The target is a peptidase C39-like domain-containing protein from a Chloroflexota bacterium.

Target sequence: MPAEKPSALSPYTDAILAALQWQGARNDCGPFTVATVLNGLRNLRIEAVELARAMDKPVWRGPFPVVRRIPEWATFPWGIASVLRENGLRARWHFFGSRKLLRQSLDRGDVIMPVIGSWKPLWAHVMTMLAWDAGKKCWGFANTQTMDHTMYWLDDKTFTSQWRAMGNLLIEIKASDIIQL

Starting binder, a 72-residue minibinder: DEFERLYRRFMREMREIKRRAERNGNRDGFFSFFGPDDDYDSADGRAYLAYYRFMYQLLLLERRHGERFRFQ

The site spans helices, strands and loops. It is rich in aromatic residues, including Trp73, Trp78, Trp93, Phe95 and Trp119, and also carries several arginines.

All structures and effects on binding described here come from computation, not laboratory measurement. Each variant is built on the running best, initially the starting binder. Mutated residues always belong to the binder, and the partners they touch to the target.

## Variant 1

We begin with F31Y, Y51I and M55F. Phe31 packs against Trp93, with a backbone hydrogen bond. In the second helix, Tyr51 meets Phe76, Pro77, Trp78, Trp93 and Phe95, while Met55 touches Trp73 and Phe76.

Upon these mutations, the complex is predicted to form less readily. No reliable pose emerges, but isoleucine plausibly cannot cover the surface that tyrosine spans.

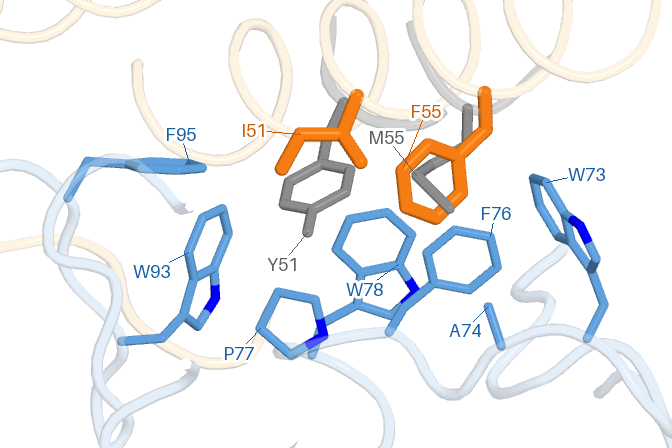
Y51I and M55F near Trp73, Phe76, Trp78 and Trp93, with old side chains gray, new ones orange and target residues blue. Here and below, any dashes link polar atoms that lie close in one sampled model; the text counts only contacts that most of the models share.

## Variant 2

Next come G35K, E62D and R68G. Gly35's backbone hydrogen-bonds to Arg61, Glu62 packs and hydrogen-bonds with Trp73, and Arg68 bonds to Glu72's backbone.

What happens to predicted binding is that it stays put, so the running best stands. Lys35 and Asp62 keep their hydrogen bonds, while Gly68 merely grazes Leu122. Arg68's bond appears dispensable.

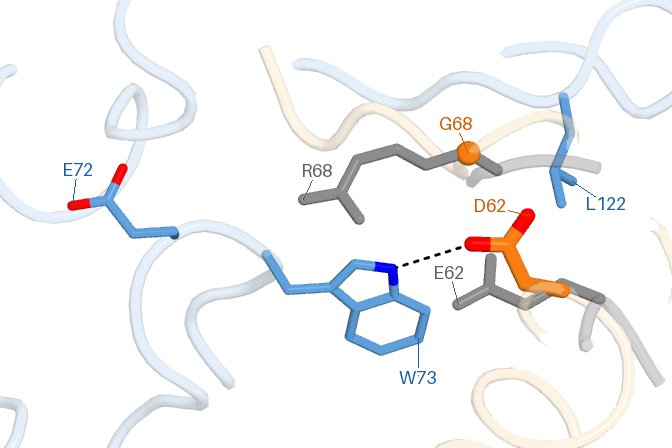
E62D and R68G beside Glu72, Trp73 and Leu122.

## Variant 3

This variant combines F33L, D38S and F54V. The loop residue Phe33 nestles among Val66, Trp78, Ala81, Ser82 and Arg85. Asp38 brushes Arg61, and Phe54 brushes Trp119.

Versus the running best, this is probably a much weaker binder. Its placement is uncertain, though shrinking two aromatic side chains could leave gaps.

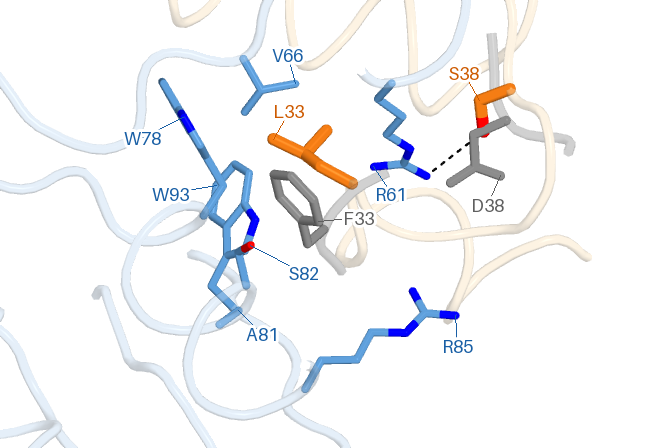
F33L and D38S near Arg61, Val66, Trp78 and Arg85.

## Variant 4

D28S, D38G and R70Y all fall in loops. Asp28 forms a salt bridge with Arg92, Asp38 grazes Arg61, and Arg70 pairs its backbone with Leu122 and Ala124.

All told, the variant is expected to bind more weakly. Without a dependable pose we can only suspect the salt bridge, which neutral serine cannot make.

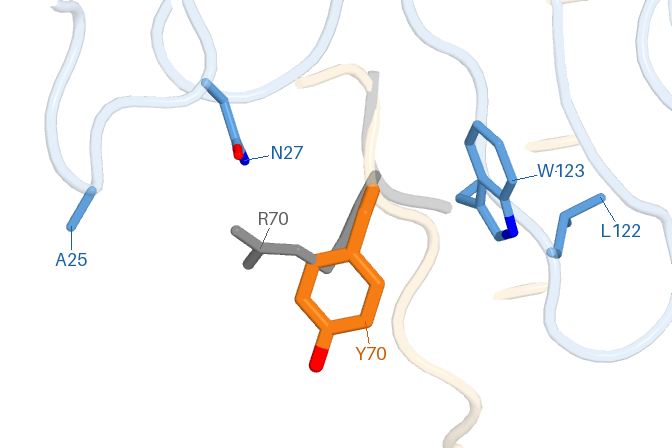
R70Y near Asn27, Leu122 and Trp123.

## Variant 5

Consider F10E, D39S and L58Y. Phe10, in the first helix, rests on Phe95. Asp39 has no steady partner, and Leu58 skims Trp119.

Upon these mutations, the modelled complex forms far less readily, with no trustworthy pose. Burying a glutamate's charge against an aromatic ring may be costly.

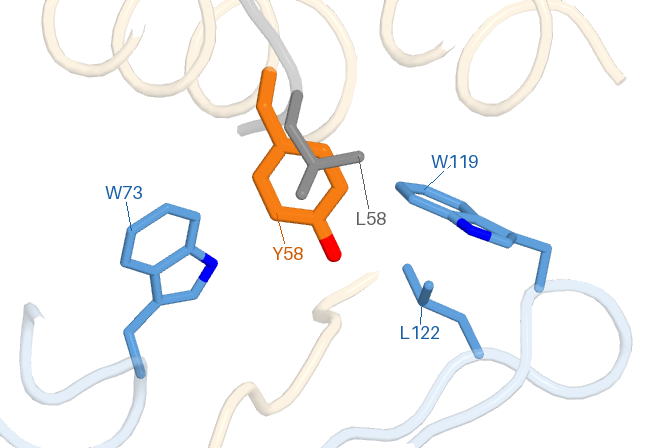
L58Y near Trp73, Trp119 and Leu122.

## Variant 6

Here we have M55H, E62L and E67M. Met55 lies against Trp73 and Phe76, Glu62 hydrogen-bonds to Trp73, and Glu67 leans on Leu122.

Predicted binding goes down sharply, and the pose is unresolved. Leucine cannot preserve Glu62's hydrogen bond, and histidine may suit the hydrophobic patch poorly.

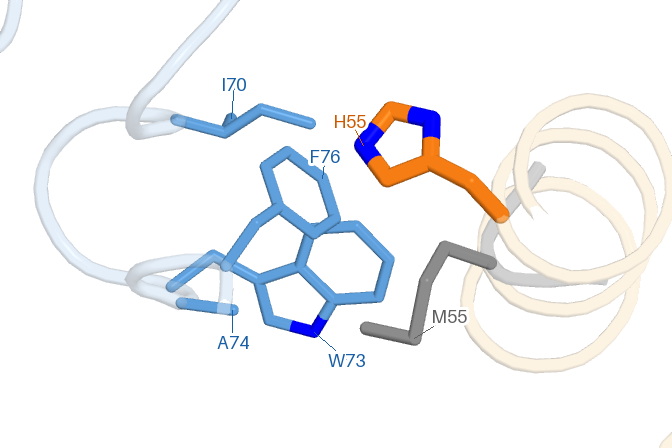
M55H, laid onto the earlier design's pose, near Trp73 and Phe76.

## Variant 7

The mutations are F31V, D37N and F54V. Phe31 lies along Trp93, whereas Asp37 only lightly touches Arg61, and Phe54 Trp119.

Versus the running best, this is probably a far weaker binder, with no convincing placement. Again two rings disappear, perhaps loosening both the interface and the binder's own packing.

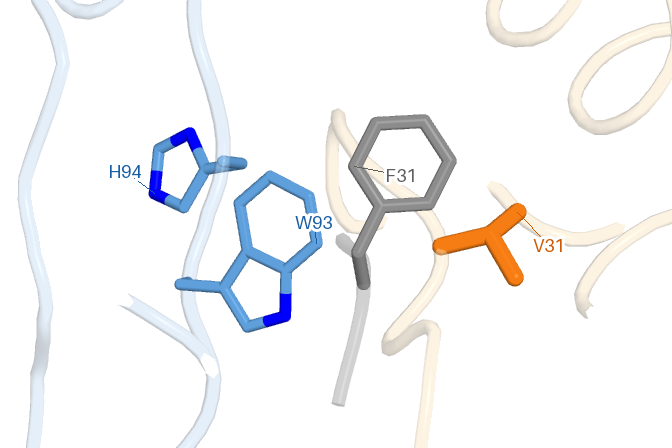
F31V, laid onto the earlier design's pose, beside Trp93 and His94.

## Variant 8

R15T and R70L replace two arginines. Arg15 rests against Phe96, and Arg70 makes backbone bonds to Leu122 and Ala124.

All told, the variant is predicted to bind much more weakly, and no pose is reliable. Threonine's β-branch is unfavorable in a helix, but the two mutations cannot be separated.

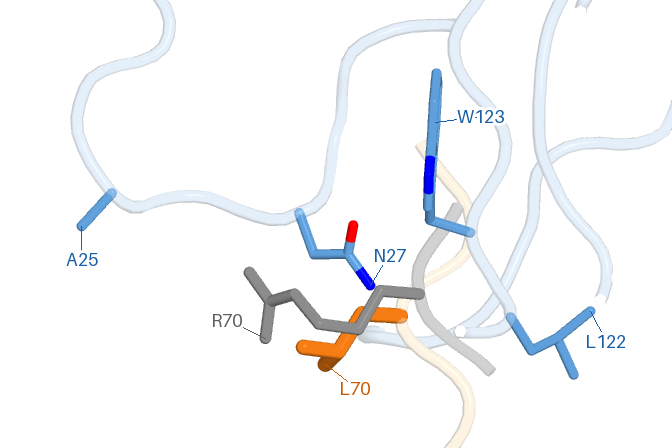
R70L near Asn27, Leu122 and Trp123.

## Variant 9

A47W and F54I alter the second helix, where Ala47 meets Trp93 and Phe54 skims Trp119.

Upon these mutations, the complex is expected to form far less readily, without a clear pose. Tryptophan may crowd Trp93, although every variant lacking Phe54 has also fared badly.

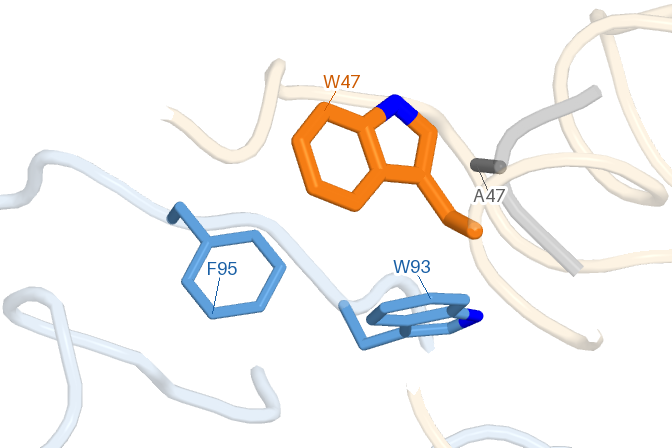
A47W beside Trp93 and Phe95.

## Variant 10

Now take F34L and A47V. Phe34 packs against Arg61 and Val66, and Ala47 against Trp93.

Computed binding stays about level, leaving the running best unchanged. Val47 still meets Trp93, while Leu34 only brushes Arg85. Position 47 apparently accepts modest growth, and position 34 needs no ring.

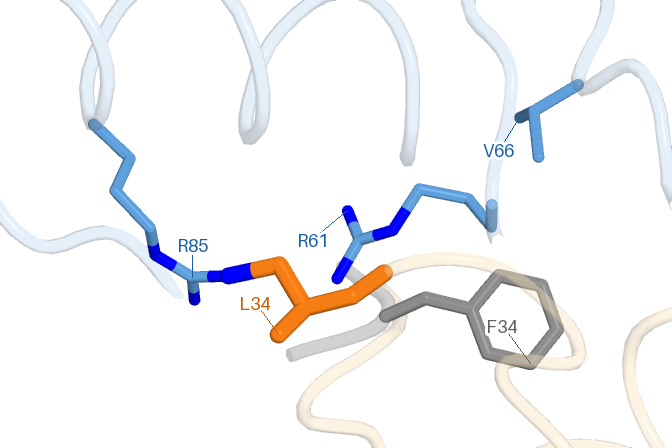
F34L near Arg61, Val66 and Arg85.

## Variant 11

F34D comes with Y48I. Phe34 touches Arg61 and Val66, and the helical Tyr48 touches Val66 and Trp78.

Versus the running best, this is probably a much stronger binder, and both mutations carry forward. Asp34 forms salt bridges with Arg85 and Arg90, while Ile48 retains Trp78. Charge pairing would supply what leucine could not, though Y48I may share the credit.

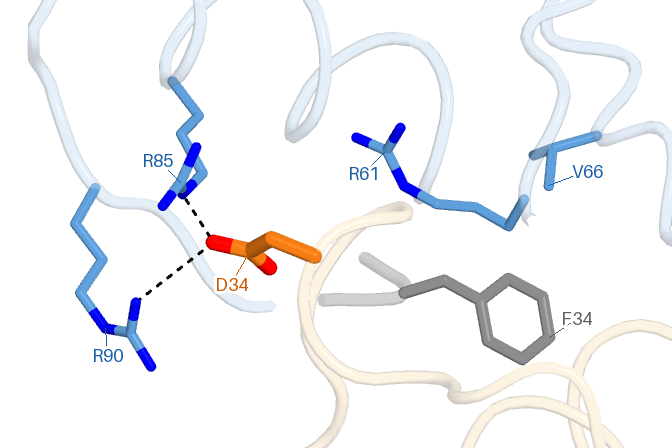
F34D among Arg61, Val66, Arg85 and Arg90.

## Variant 12

We turn to F10V, G29L and R70A. Phe10 contacts Phe95, Gly29 grazes His94, and Arg70 pairs its backbone with Ala124.

All told, the variant is predicted to bind far more weakly, and its placement is doubtful. Valine may fall short of Phe95, or the loop may need glycine's flexibility.

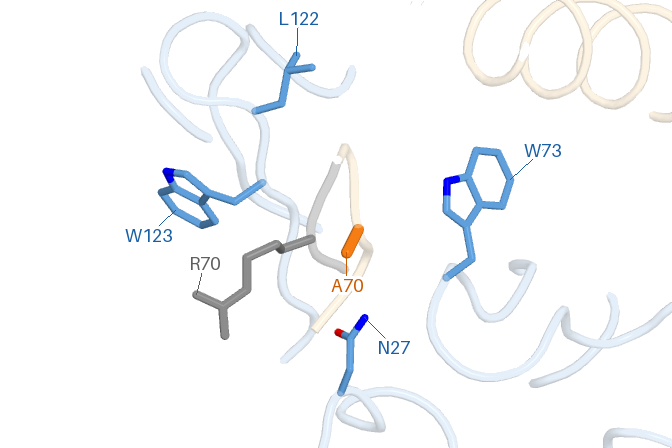
R70A near Asn27, Trp73, Leu122 and Trp123.

## Variant 13

Y7T and F69V replace two aromatics. Tyr7 packs against Trp119 and Met166, hydrogen-bonding to the latter's backbone. Phe69 sits among Trp119, Leu122, Trp123 and Ala124.

Upon these mutations, the modelled complex forms much less readily. No pose is dependable, but small side chains presumably leave Trp119's surroundings underfilled.

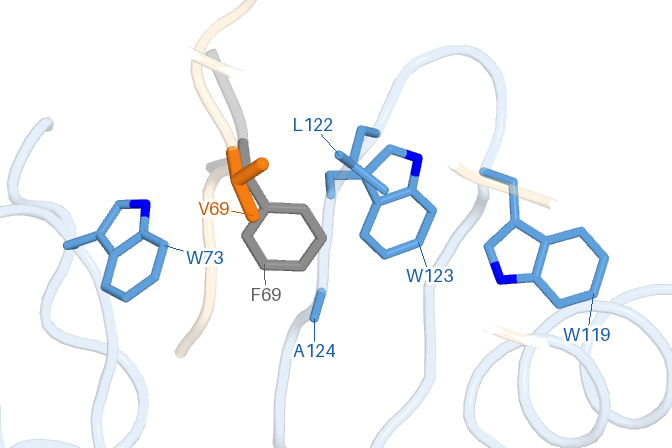
F69V among Trp119, Leu122, Trp123 and Ala124.

## Variant 14

This variant carries D1H, R15I and E67Y. Asp1 brushes Trp119 and Lys120, Arg15 rests on Phe96, and Glu67 on Leu122.

Predicted binding goes down steeply. His1 has no stable partner, Ile15 keeps Phe96, Tyr67 skims Lys120 and Leu122, and the binder's Tyr7 loses Met166. These shifts hardly explain the drop, though removing two acids near Lys120 might contribute.

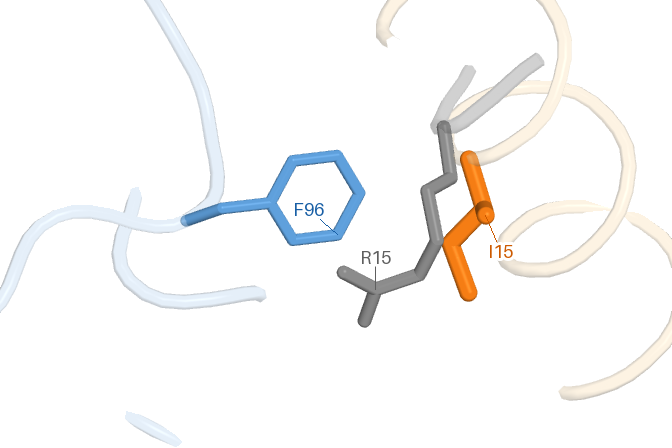
R15I beside Phe96.

## Variant 15

Here G45R joins Q72M. Gly45 has no steady contact, and the terminal Gln72 bonds through its backbone to Ala124, His125 and Gln145.

Versus the running best, this is probably an equally good binder, and it is not kept. Arg45 reaches Phe64, and Met72 adds Trp123 while preserving the backbone bonds. The binder's Asp34 loses its bridge to Arg85, possibly offsetting those gains.

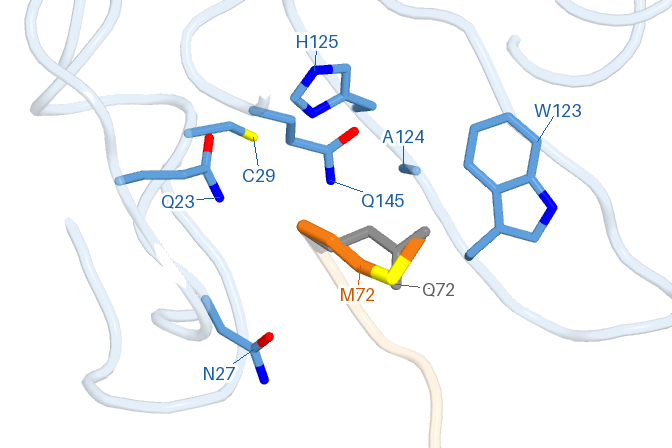
Q72M near Trp123, Ala124, His125 and Gln145.

## Variant 16

Consider Y7F, R27K and F30Y. Tyr7 meets Trp119 and Met166, bonding to Met166's backbone. Arg27 lacks a steady partner, and Phe30 packs and pairs its backbone with Trp93.

All told, the variant is predicted to bind more strongly and becomes the running best. Phe7 packs against Trp119, Ala165, Met166 and Gly167, suggesting that the ring matters more than the hydroxyl. Tyr30 shifts to Arg92 and His94, Lys27 stays free, and the binder's Phe54 settles onto Trp119. No mutation can be credited alone.

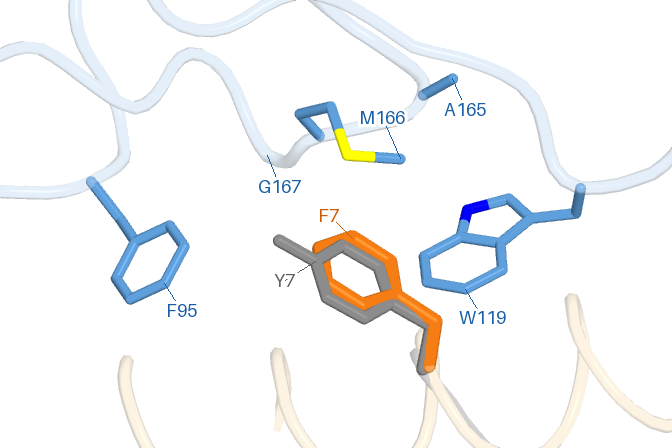
Y7F near Trp119, Ala165, Met166 and Gly167.

## Variant 17

The mutations are F3Y, D44E and R70Y. Phe3 covers Trp119 and Leu122, and Asp44 grazes Arg61. Arg70 hydrogen-bonds to Asn27 and pairs its backbone with Ala124.

Upon these mutations, the complex is expected to form about as readily, so the running best stays. Tyr3 keeps both partners, and Glu44 hydrogen-bonds to Trp93. Tyr70 packs against Asn27 and retains the backbone pairing, which probably explains why it is tolerated.

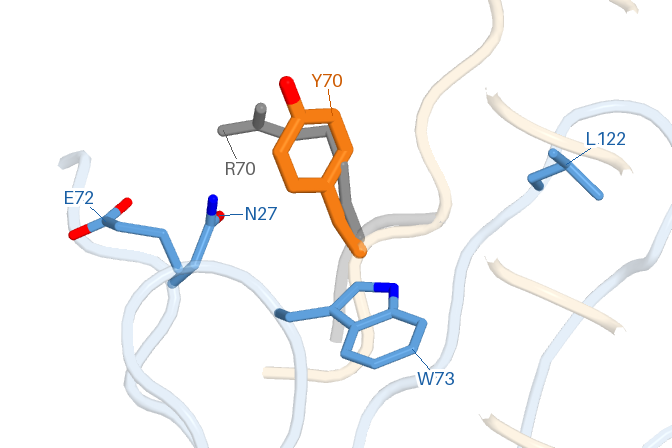
R70Y near Asn27, Glu72, Trp73 and Leu122.

## Variant 18

M14I accompanies R70Y. Met14 touches Trp93, Phe95 and Phe96, while Arg70 bonds to Asn27 and Ala124.

Predicted binding stays essentially put, and neither mutation is adopted. Ile14 loses Trp93 but holds both phenylalanines, apparently enough. Tyr70 behaves as before, suggesting that variant 4's decline owes more to its aspartate mutations.

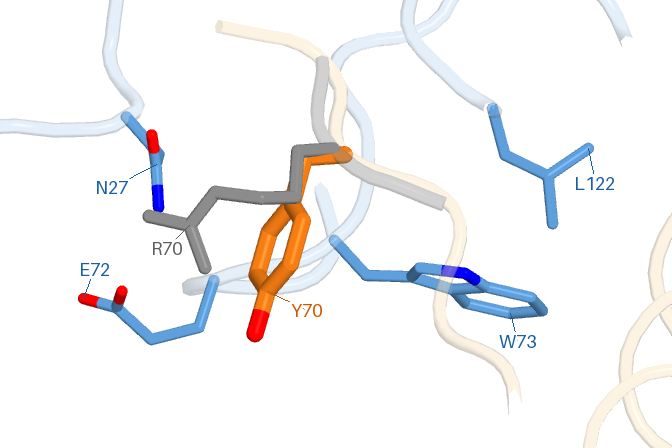
R70Y with Asn27, Glu72, Trp73 and Leu122 around it.

## What the target wants

The overall best is variant 16, carrying Y7F, R27K, F30Y, F34D and Y48I. Its modelled interface is confident, and its predicted binding far exceeds the starting binder's.

Final sequence: DEFERLFRRFMREMREIKRRAERNGNKDGYFSFDGPDDDYDSADGRAILAYYRFMYQLLLLERRHGERFRFQ

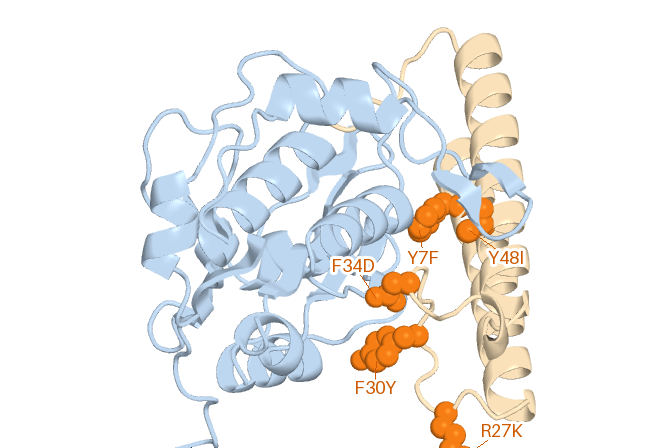
The whole final complex, with the target pale blue, the binder pale orange and side chains that differ from the start as orange spheres.

The predictions favor broad hydrophobic coverage of the target's aromatic residues. The binder's Phe7, Phe54 and Phe69 surround Trp119, and its Phe10 and Met14 cover Phe95. Its Phe31, Phe33, Ile48, Tyr51 and Met55 spread across the target's Trp93, Trp78 and Phe76. At the tail, binder positions 70 to 72 supply backbone hydrogen bonds, with Phe71 packed against the target's Val115 and Ala124.

The predictions also favor acids at binder positions 28 and 34, facing the target's Arg92 and Arg90, and a hydrogen-bonding side chain at 62 for its Trp73. Position 70 accepts arginine or tyrosine, while leucine and alanine appear only in poorly rated variants.

Avoid shrinking the binder's rings at 7, 10, 31, 33, 51, 54 and 69, placing charge at 10 or great bulk at 47, and replacing Arg15 or Glu67. These cautions are inferences, since every variant changes several residues together.